# Mutations in a nanobody designed against a Deinococcus SUKH-4 immunity protein

Target, a SUKH-4 immunity protein from Deinococcus (possibly a single domain of it): MTKAHEVPWSERLKTYFQNLGWSEGRRVDLTALLTRRTQQGWTPFPAAIAFLEQVEGLGDPATQYFSATCGPDFHQEVRPLERRIGARLFPIGAEDGWMAFLMDEHGRCYACDLPYEVTAFDSLDDLLFSSGGEELILRHPSPDQVEYNELLFRMIEFRHAGCAWHDPAYQAMLRRRLALELSIYRWDHPFVEFKTPYSRPRFGM

Starting binder, a 115-residue nanobody (VHH): QVQLVESGGGLVQAGGSLRLSCAASGFTSDIVTMAWYRQAPGKEREWVAAIYIKDGRIKYADSVKGRFTISRDNAKNTVYLQMNSLKPEDTAVYYCYVRDDAHYWGQGTQVTVSA

Predicted structure:
């Protein structure tokens, strides 16, 4: 394995992480975090592991925070983006408590307000210093996809509350889920296209 | 060295407007982000709006979208927050945040919106 371990951080990137408490030799045991992420459908890869071993837990959740626990809970939430970029993704952090930072298996980085807005960067430097970003336009999820995602969440909560699978309320949710799955998979249009901030007029005050 | 000076806070009735300013000086690296955060009594600090300088993105929290406008003046290294249609829920200390390679916070300016 010769990839991310052999590519040194820029001096600017070192300074950035040193200001967050990083130092040479830092190495975090990721075992529990990676196990949890695998259970959520994610497949860790060398570039993300190498990075997170150094920076896991650094930063401030209110601004910028680096952790495998950031971003979407379940891998299926990023599959449209993976298809668009042709690579697997792994969460590496977040900004402002909601904009996910993802890394692909080639070390490229993404700032994501999923599923609506994504900016792709050739490197972590470019992501963190807002240089050279390429706007990716992802279609806005269709109303059916939005309802489907919300329904799955409610069904999980319902079961965690101890309700039986035969409960009429649960059965109604299951019937609605199956109807939405048929609608979603038969449509080639699961997202409504959304203009990104780059398409908006800038305030010229 | 690095200084952030906020101004423009105050007391205003619901439905009113205020304009916050934050003058940034002393930076030796290119500024990457300028933003506003706020902290209401008994709550955690929350993000309000941001400008990402080099790629030009502007972002707002859902709670202020359509009512607040973030902008900046490059010549003065100053970021503004125009707050319109203010609600009592907007009552908070508002903090300027500016980042280059390091994170910098202003001392905060109080905004109080009365019913």

The target site combined helical residues (Arg12, Tyr16, Leu128, Phe129), strand residues (Gln64, Glu95, Trp98, Glu117) and loop residues (Thr63, Asp96, Ser130). The starting nanobody engaged it through all three CDR loops and part of the framework. All structures and outcomes were computed, and none was measured experimentally.

Each mutant was made from the best binder so far, the incumbent, and compared with it. Residues are numbered sequentially along each chain, not by an antibody scheme.

## 1. Asp55Ile

Predicted affinity was higher with Asp55Ile in CDR2. The aspartate had only grazed target Phe121 and Ser130, whereas isoleucine rested against target Thr119. The binder repositioned, bringing its Tyr52 against target Trp98, with a hydrogen bond, although its Val32 left target Phe129. A nonpolar side chain probably suited this largely uncharged patch better. The mutant became the incumbent.

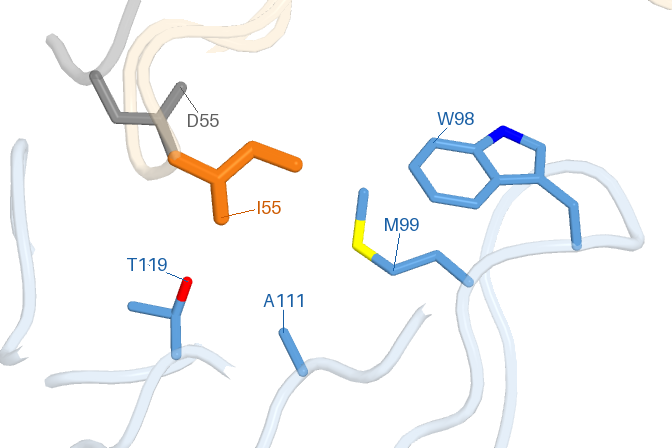
Asp55Ile with target Trp98, Met99, Ala111 and Thr119, the old binder laid onto the new pose; in close-ups the old side chain is gray, the new one orange and target residues blue. The close-ups each come from a single predicted structure, whose polar contacts are dashed; the description keeps to bonds found in a majority of the models.

## 2. Ile58Lys and Lys59Asn

Together, the CDR2 mutations Ile58Lys and Lys59Asn were predicted to be severely damaging, and no reliable complex emerged. Ile58 had made no lasting contact, but Lys59 had lain against target Trp98 and formed a salt bridge with target Asp113. Asparagine lacks the reach and charge for that role, though the lysine added at 58 may also have been responsible.

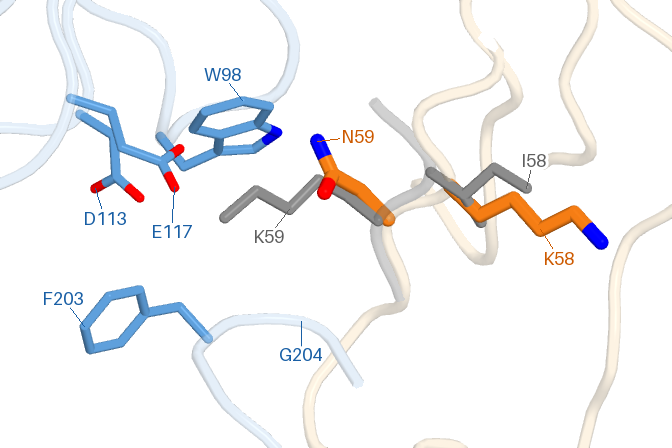
Ile58Lys and Lys59Asn laid onto the incumbent's pose, with target Trp98, Asp113, Glu117, Phe203 and Gly204.

## 3. Arg57Asn

The modelled interface deteriorated sharply with Arg57Asn in CDR2, and the binder could not be placed with confidence. Arginine had formed salt bridges with target Glu117 and Glu135. A short, neutral amide presumably could not satisfy this acidic pair.

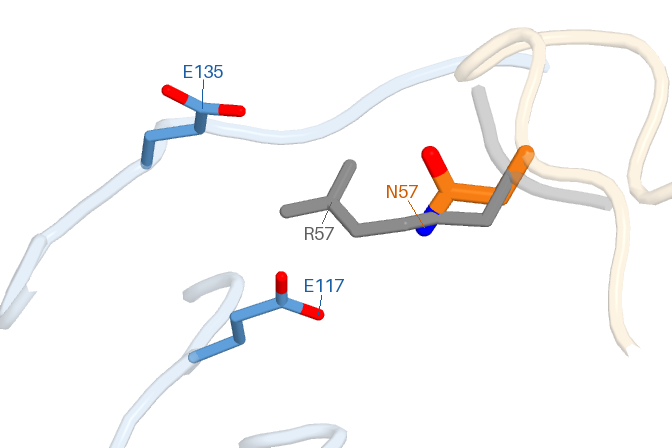
Arg57Asn laid onto the incumbent's pose, with target Glu117 and Glu135.

## 4. Ile53Glu

Ile53Glu, also in CDR2, made the modelled interaction much stronger. Isoleucine had brushed target Ser131, and glutamate merely brushed the same residue and Gly132, so direct contacts did not explain the gain. Next door, binder Lys54 gained contact with target Phe121 and a backbone hydrogen bond to target Gly133, while binder Ile55 reached target Trp98. The loop may have seated better, despite a few contacts lost elsewhere. This mutant was carried forward.

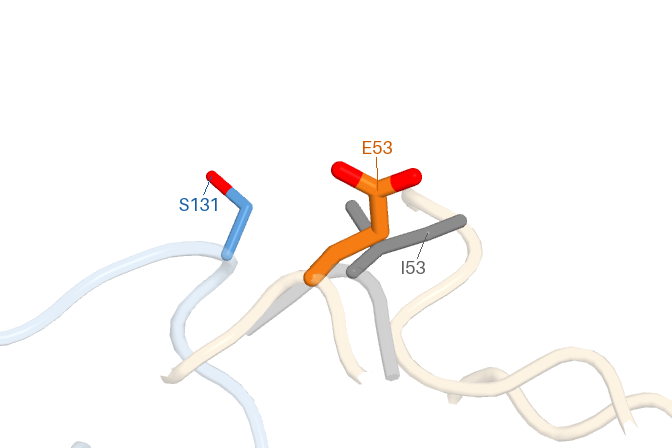
Ile53Glu beside target Ser131.

## 5. Ala50Ile and Arg99Ser

Predicted affinity was far lower when Ala50Ile in CDR2 was combined with Arg99Ser in CDR3, and no dependable binding mode was found. Ala50 had lightly touched target Asp96, and Arg99 had donated a hydrogen bond to the backbone of target Leu128. Isoleucine might have crowded the former, and serine was probably too short to reach the latter; the two effects could not be separated.

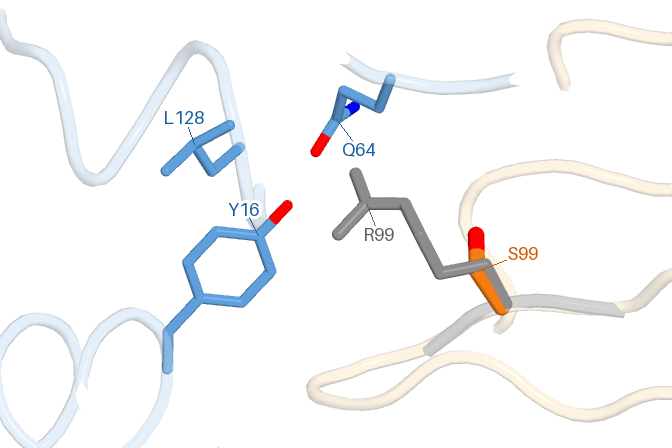
Arg99Ser laid onto the incumbent's pose, with target Tyr16, Gln64 and Leu128.

## 6. Arg57Ser

With Arg57Ser, the modelled interaction became weaker. Arginine had lain along target Glu117 and paired with its charge, whereas serine held no persistent contact. The hydrogen bonds from binder Lys54 to target Gly133 and from binder His103 to target Tyr16 also disappeared. As with asparagine, the missing length and charge were the likely cause.

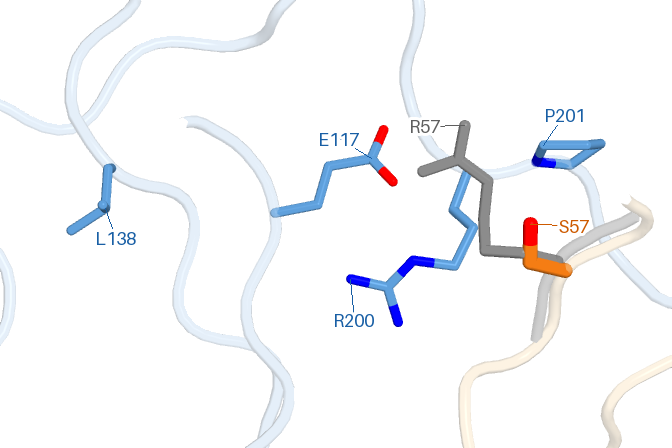
Arg57Ser with target Glu117, Leu138, Arg200 and Pro201.

## 7. Arg99Asp

Arg99Asp in CDR3 was predicted to be highly damaging and left the binder's placement uncertain. Aspartate cannot replace arginine as a hydrogen-bond donor to the backbone of target Leu128, and it brought negative charge to an already acidic site. This suggested that losing Arg99 could have been enough to harm mutant 5.

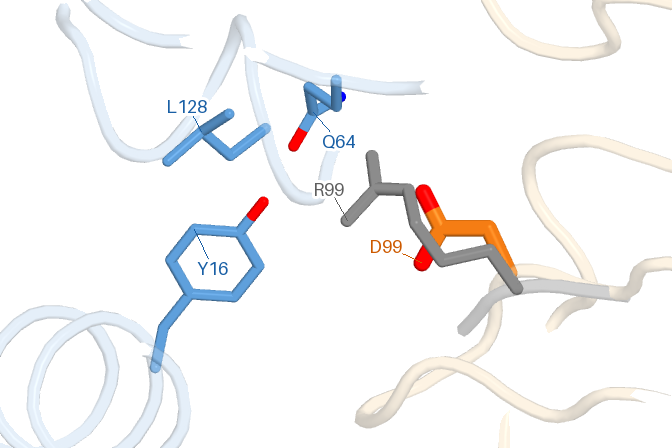
Arg99Asp laid onto the incumbent's pose, with target Tyr16, Gln64 and Leu128.

## 8. Ile55Ser

Ile55Ser lowered predicted affinity greatly, with no convincing complex obtained. Isoleucine had been nestled against target Trp98 and Thr119. Small, polar serine would offer them little nonpolar surface, consistent with the earlier preference for isoleucine over aspartate.

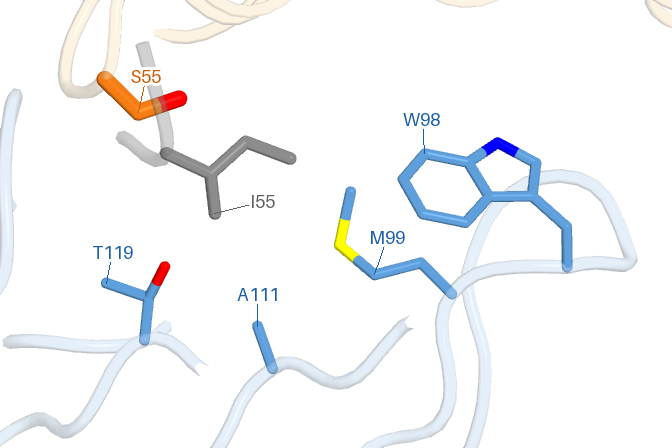
Ile55Ser laid onto the incumbent's pose, with target Trp98, Met99, Ala111 and Thr119.

## 9. Lys54Gly

The modelled interaction grew much weaker with Lys54Gly in CDR2, and no trustworthy pose remained. Lysine had formed a salt bridge with target Glu95, lain against target Met99 and Phe121, and made a backbone hydrogen bond to target Gly133. Glycine removed the entire side chain and may also have loosened the loop.

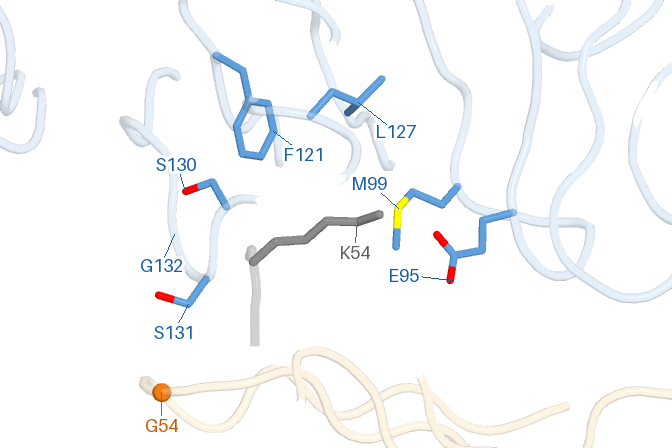
Lys54Gly laid onto the incumbent's pose, with target Glu95, Met99, Phe121, Leu127, Ser130, Ser131 and Gly132.

## 10. Asp30Leu

Asp30Leu in CDR1 was predicted to be tolerated, with no clear gain. The incumbent's aspartate had no stable partner on the target. Leucine reached target Ser131 and binder His103 settled against target Tyr16, but these contacts apparently added little, perhaps because a serine offers leucine scant nonpolar surface. The mutation was not retained.

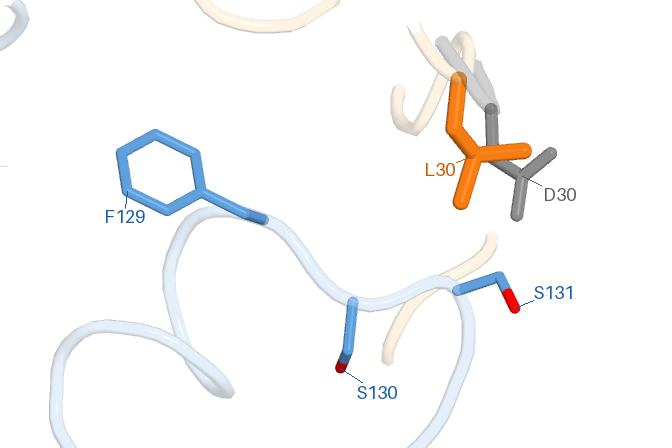
Asp30Leu with target Phe129, Ser130 and Ser131.

## 11. Tyr52Trp and Asp100Asn

The modelled interface improved when Tyr52Trp in CDR2 was paired with Asp100Asn in CDR3. Tryptophan kept tyrosine's contacts with target Glu95 and Met99 and its hydrogen bond to target Asp96, but gave up target Trp98. Asp100 had lacked a regular contact, and asparagine only skimmed target Tyr16.

The binder moved: its Thr33 gained a hydrogen bond to target Asp96, its Ala50 closed on the same residue, and its Trp47 met target Gly97. Binder Lys54 lost its links to target Glu95, Phe121 and Gly133. Either the larger ring or the removal of a negative charge could have helped, and neither was tested alone. Both mutations passed into the new incumbent.

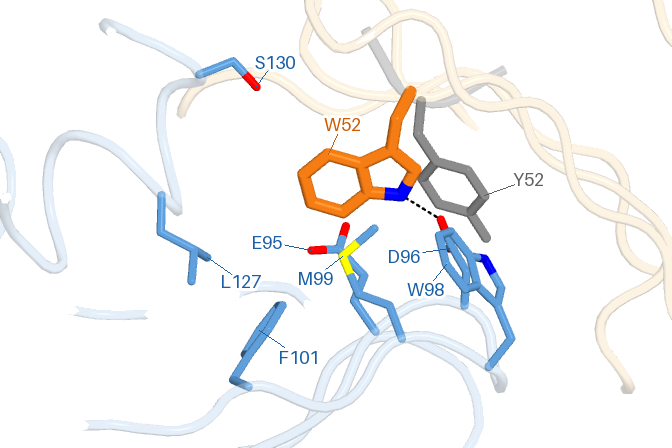
Tyr52Trp with target Glu95, Asp96, Trp98, Met99, Phe101, Leu127 and Ser130.

## 12. Lys54Arg

Predicted affinity was essentially unchanged by Lys54Arg. Both side chains lay against target Ser130, suggesting that one long, basic residue could stand in for another here. The incumbent kept its lysine.

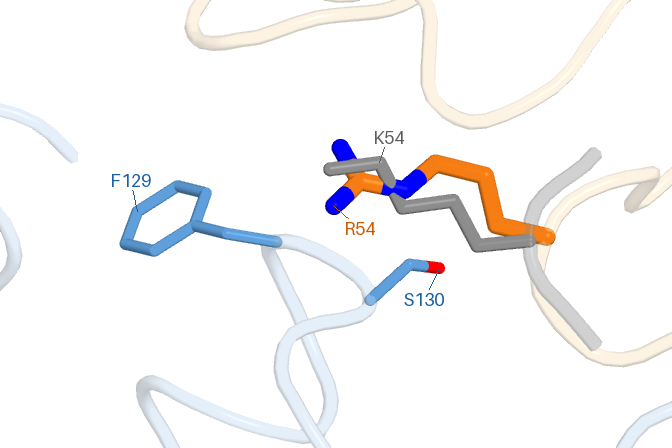
Lys54Arg with target Phe129 and Ser130.

## 13. Ile55Tyr

Ile55Tyr caused a large deterioration in the modelled interface. Tyrosine kept isoleucine's contact with target Phe121 and added target Thr119, but the binder was displaced. Its Thr33 lost the hydrogen bond to target Asp96, and its Lys59 lost a salt bridge with target Glu117. The ring was probably too bulky for a position that had also fared poorly with small polar residues.

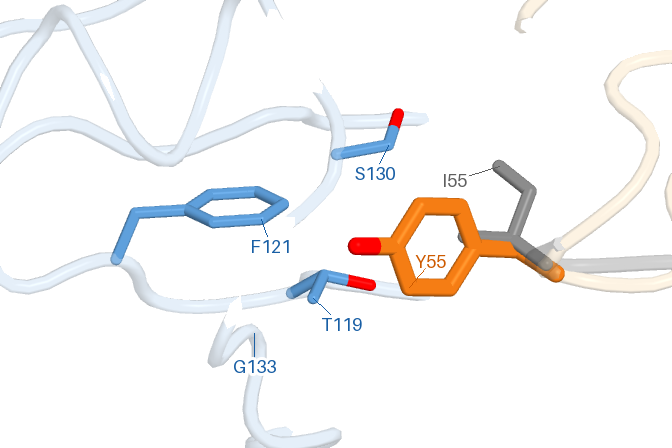
Ile55Tyr with target Thr119, Phe121, Ser130 and Gly133, the old binder laid onto the new pose.

## 14. Tyr97Phe

Tyr97Phe, at the base of CDR3, weakened the modelled interaction. Tyrosine had made glancing contact with target Glu95 and Asp96; phenylalanine grazed only Glu95, and binder Thr33 lost its hydrogen bond to target Asp96. The hydroxyl may have supported the polar network around these carboxylates.

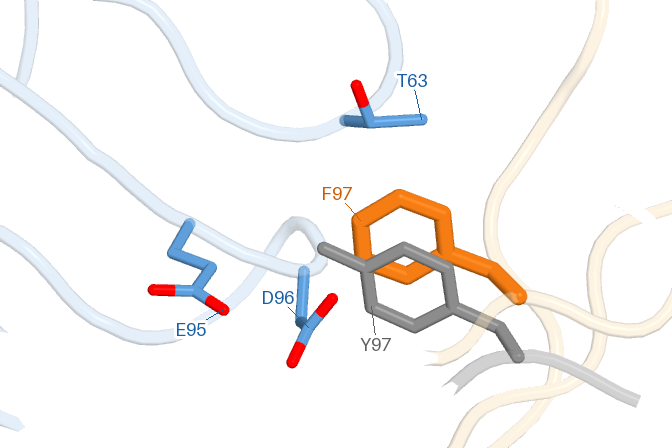
Tyr97Phe with target Thr63, Glu95 and Asp96.

## 15. Ser29Gly and Tyr97Phe

Combining Ser29Gly in CDR1 with Tyr97Phe also gave lower predicted affinity than the incumbent's. Neither serine nor glycine at 29 engaged the target consistently. Phenylalanine now leaned on target Thr63, and binder Thr33 switched its hydrogen bond from target Asp96 to Glu95. Given mutant 14, Tyr97Phe was the likelier cause.

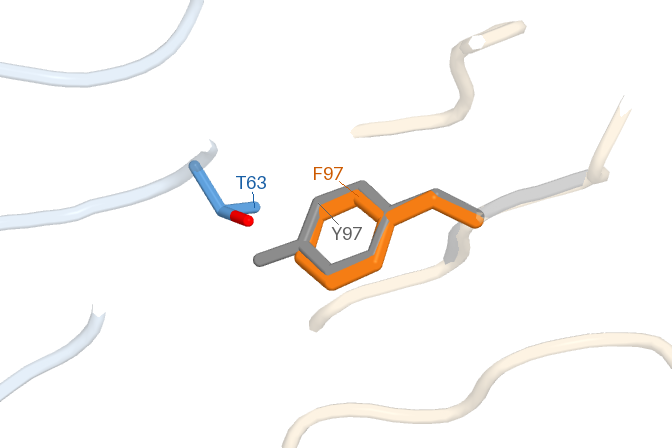
Tyr97Phe with target Thr63, the old binder laid onto the new pose.

## 16. Tyr97Arg

Tyr97Arg was predicted to be tolerated but not advantageous. Where tyrosine had only brushed target Glu95 and Asp96, arginine formed salt bridges with both and contacted target Thr63. Binder Arg99, however, lost a hydrogen bond to target Tyr16, possibly offsetting the gain. Position 97 thus appeared to prefer a polar tip, charged or not. The incumbent stood.

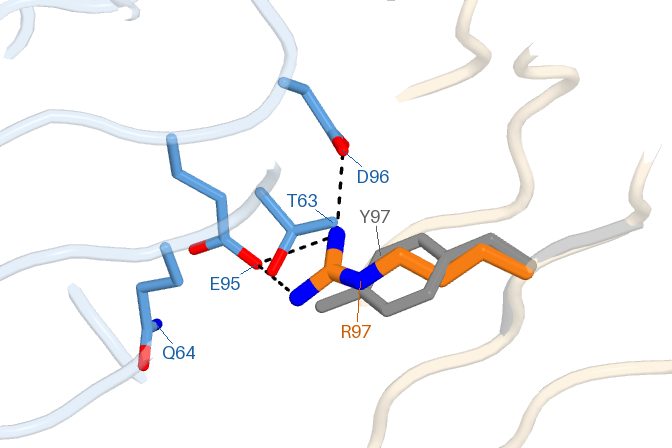
Tyr97Arg with target Thr63, Gln64, Glu95 and Asp96, the old binder laid onto the new pose.

## 17. Arg57Leu

Predicted affinity fell with Arg57Leu. Arginine had lain along target Glu117, hydrogen-bonded to target Thr119 and formed a salt bridge with target Glu135. Leucine instead contacted target Trp98, and binder Trp47 left target Gly97. The new nonpolar contact apparently did not repay the lost polar ones.

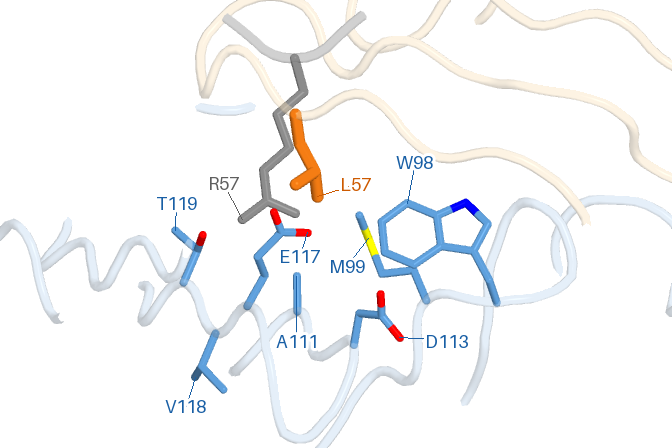
Arg57Leu with target Trp98, Met99, Ala111, Asp113, Glu117, Val118 and Thr119.

## Final design and what the target favored

The best design was mutant 11, which carried Tyr52Trp, Ile53Glu, Asp55Ile and Asp100Asn. Its interface was modelled with confidence, and its predicted affinity was much higher than that of the starting nanobody.

Final binder: QVQLVESGGGLVQAGGSLRLSCAASGFTSDIVTMAWYRQAPGKEREWVAAIWEKIGRIKYADSVKGRFTISRDNAKNTVYLQMNSLKPEDTAVYYCYVRNDAHYWGQGTQVTVSA

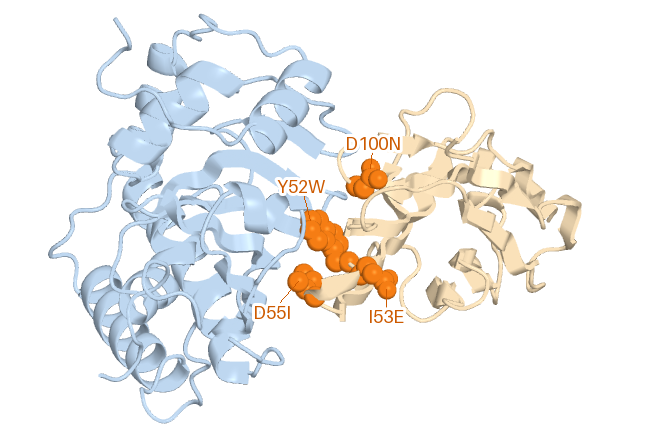
The final complex, with the target pale blue, the binder pale orange and side chains that differ from the start as orange spheres.

The predictions favored long, basic side chains facing the target's acidic residues. Binder Arg57 paired with target Glu135, binder Lys59 with target Asp113 and Glu117, and binder Arg99 with target Glu95 while also reaching target Tyr16 and the Leu128 backbone. Lys59 was changed only alongside another residue, so its importance was less certain.

Target Asp96 was a hub, accepting hydrogen bonds from binder Thr33, Tyr37 and Trp52. Around it, binder Trp47 covered target Trp98 and binder Trp52 met target Met99. Farther out, binder Val32 and Asp101 lay against target Phe129, with Asp101 also pairing with target Arg12; these two positions were not varied.

Elsewhere in the binder, the predictions favored a medium-sized nonpolar residue at 55 near target Phe121, lysine or arginine at 54, tyrosine or arginine at 97, and glutamate over isoleucine at 53, probably for an indirect reason. They argued against neutral replacements for Arg57, an acid at 99, glycine at 54, phenylalanine at 97, and either small polar residues or bulky tyrosine at 55.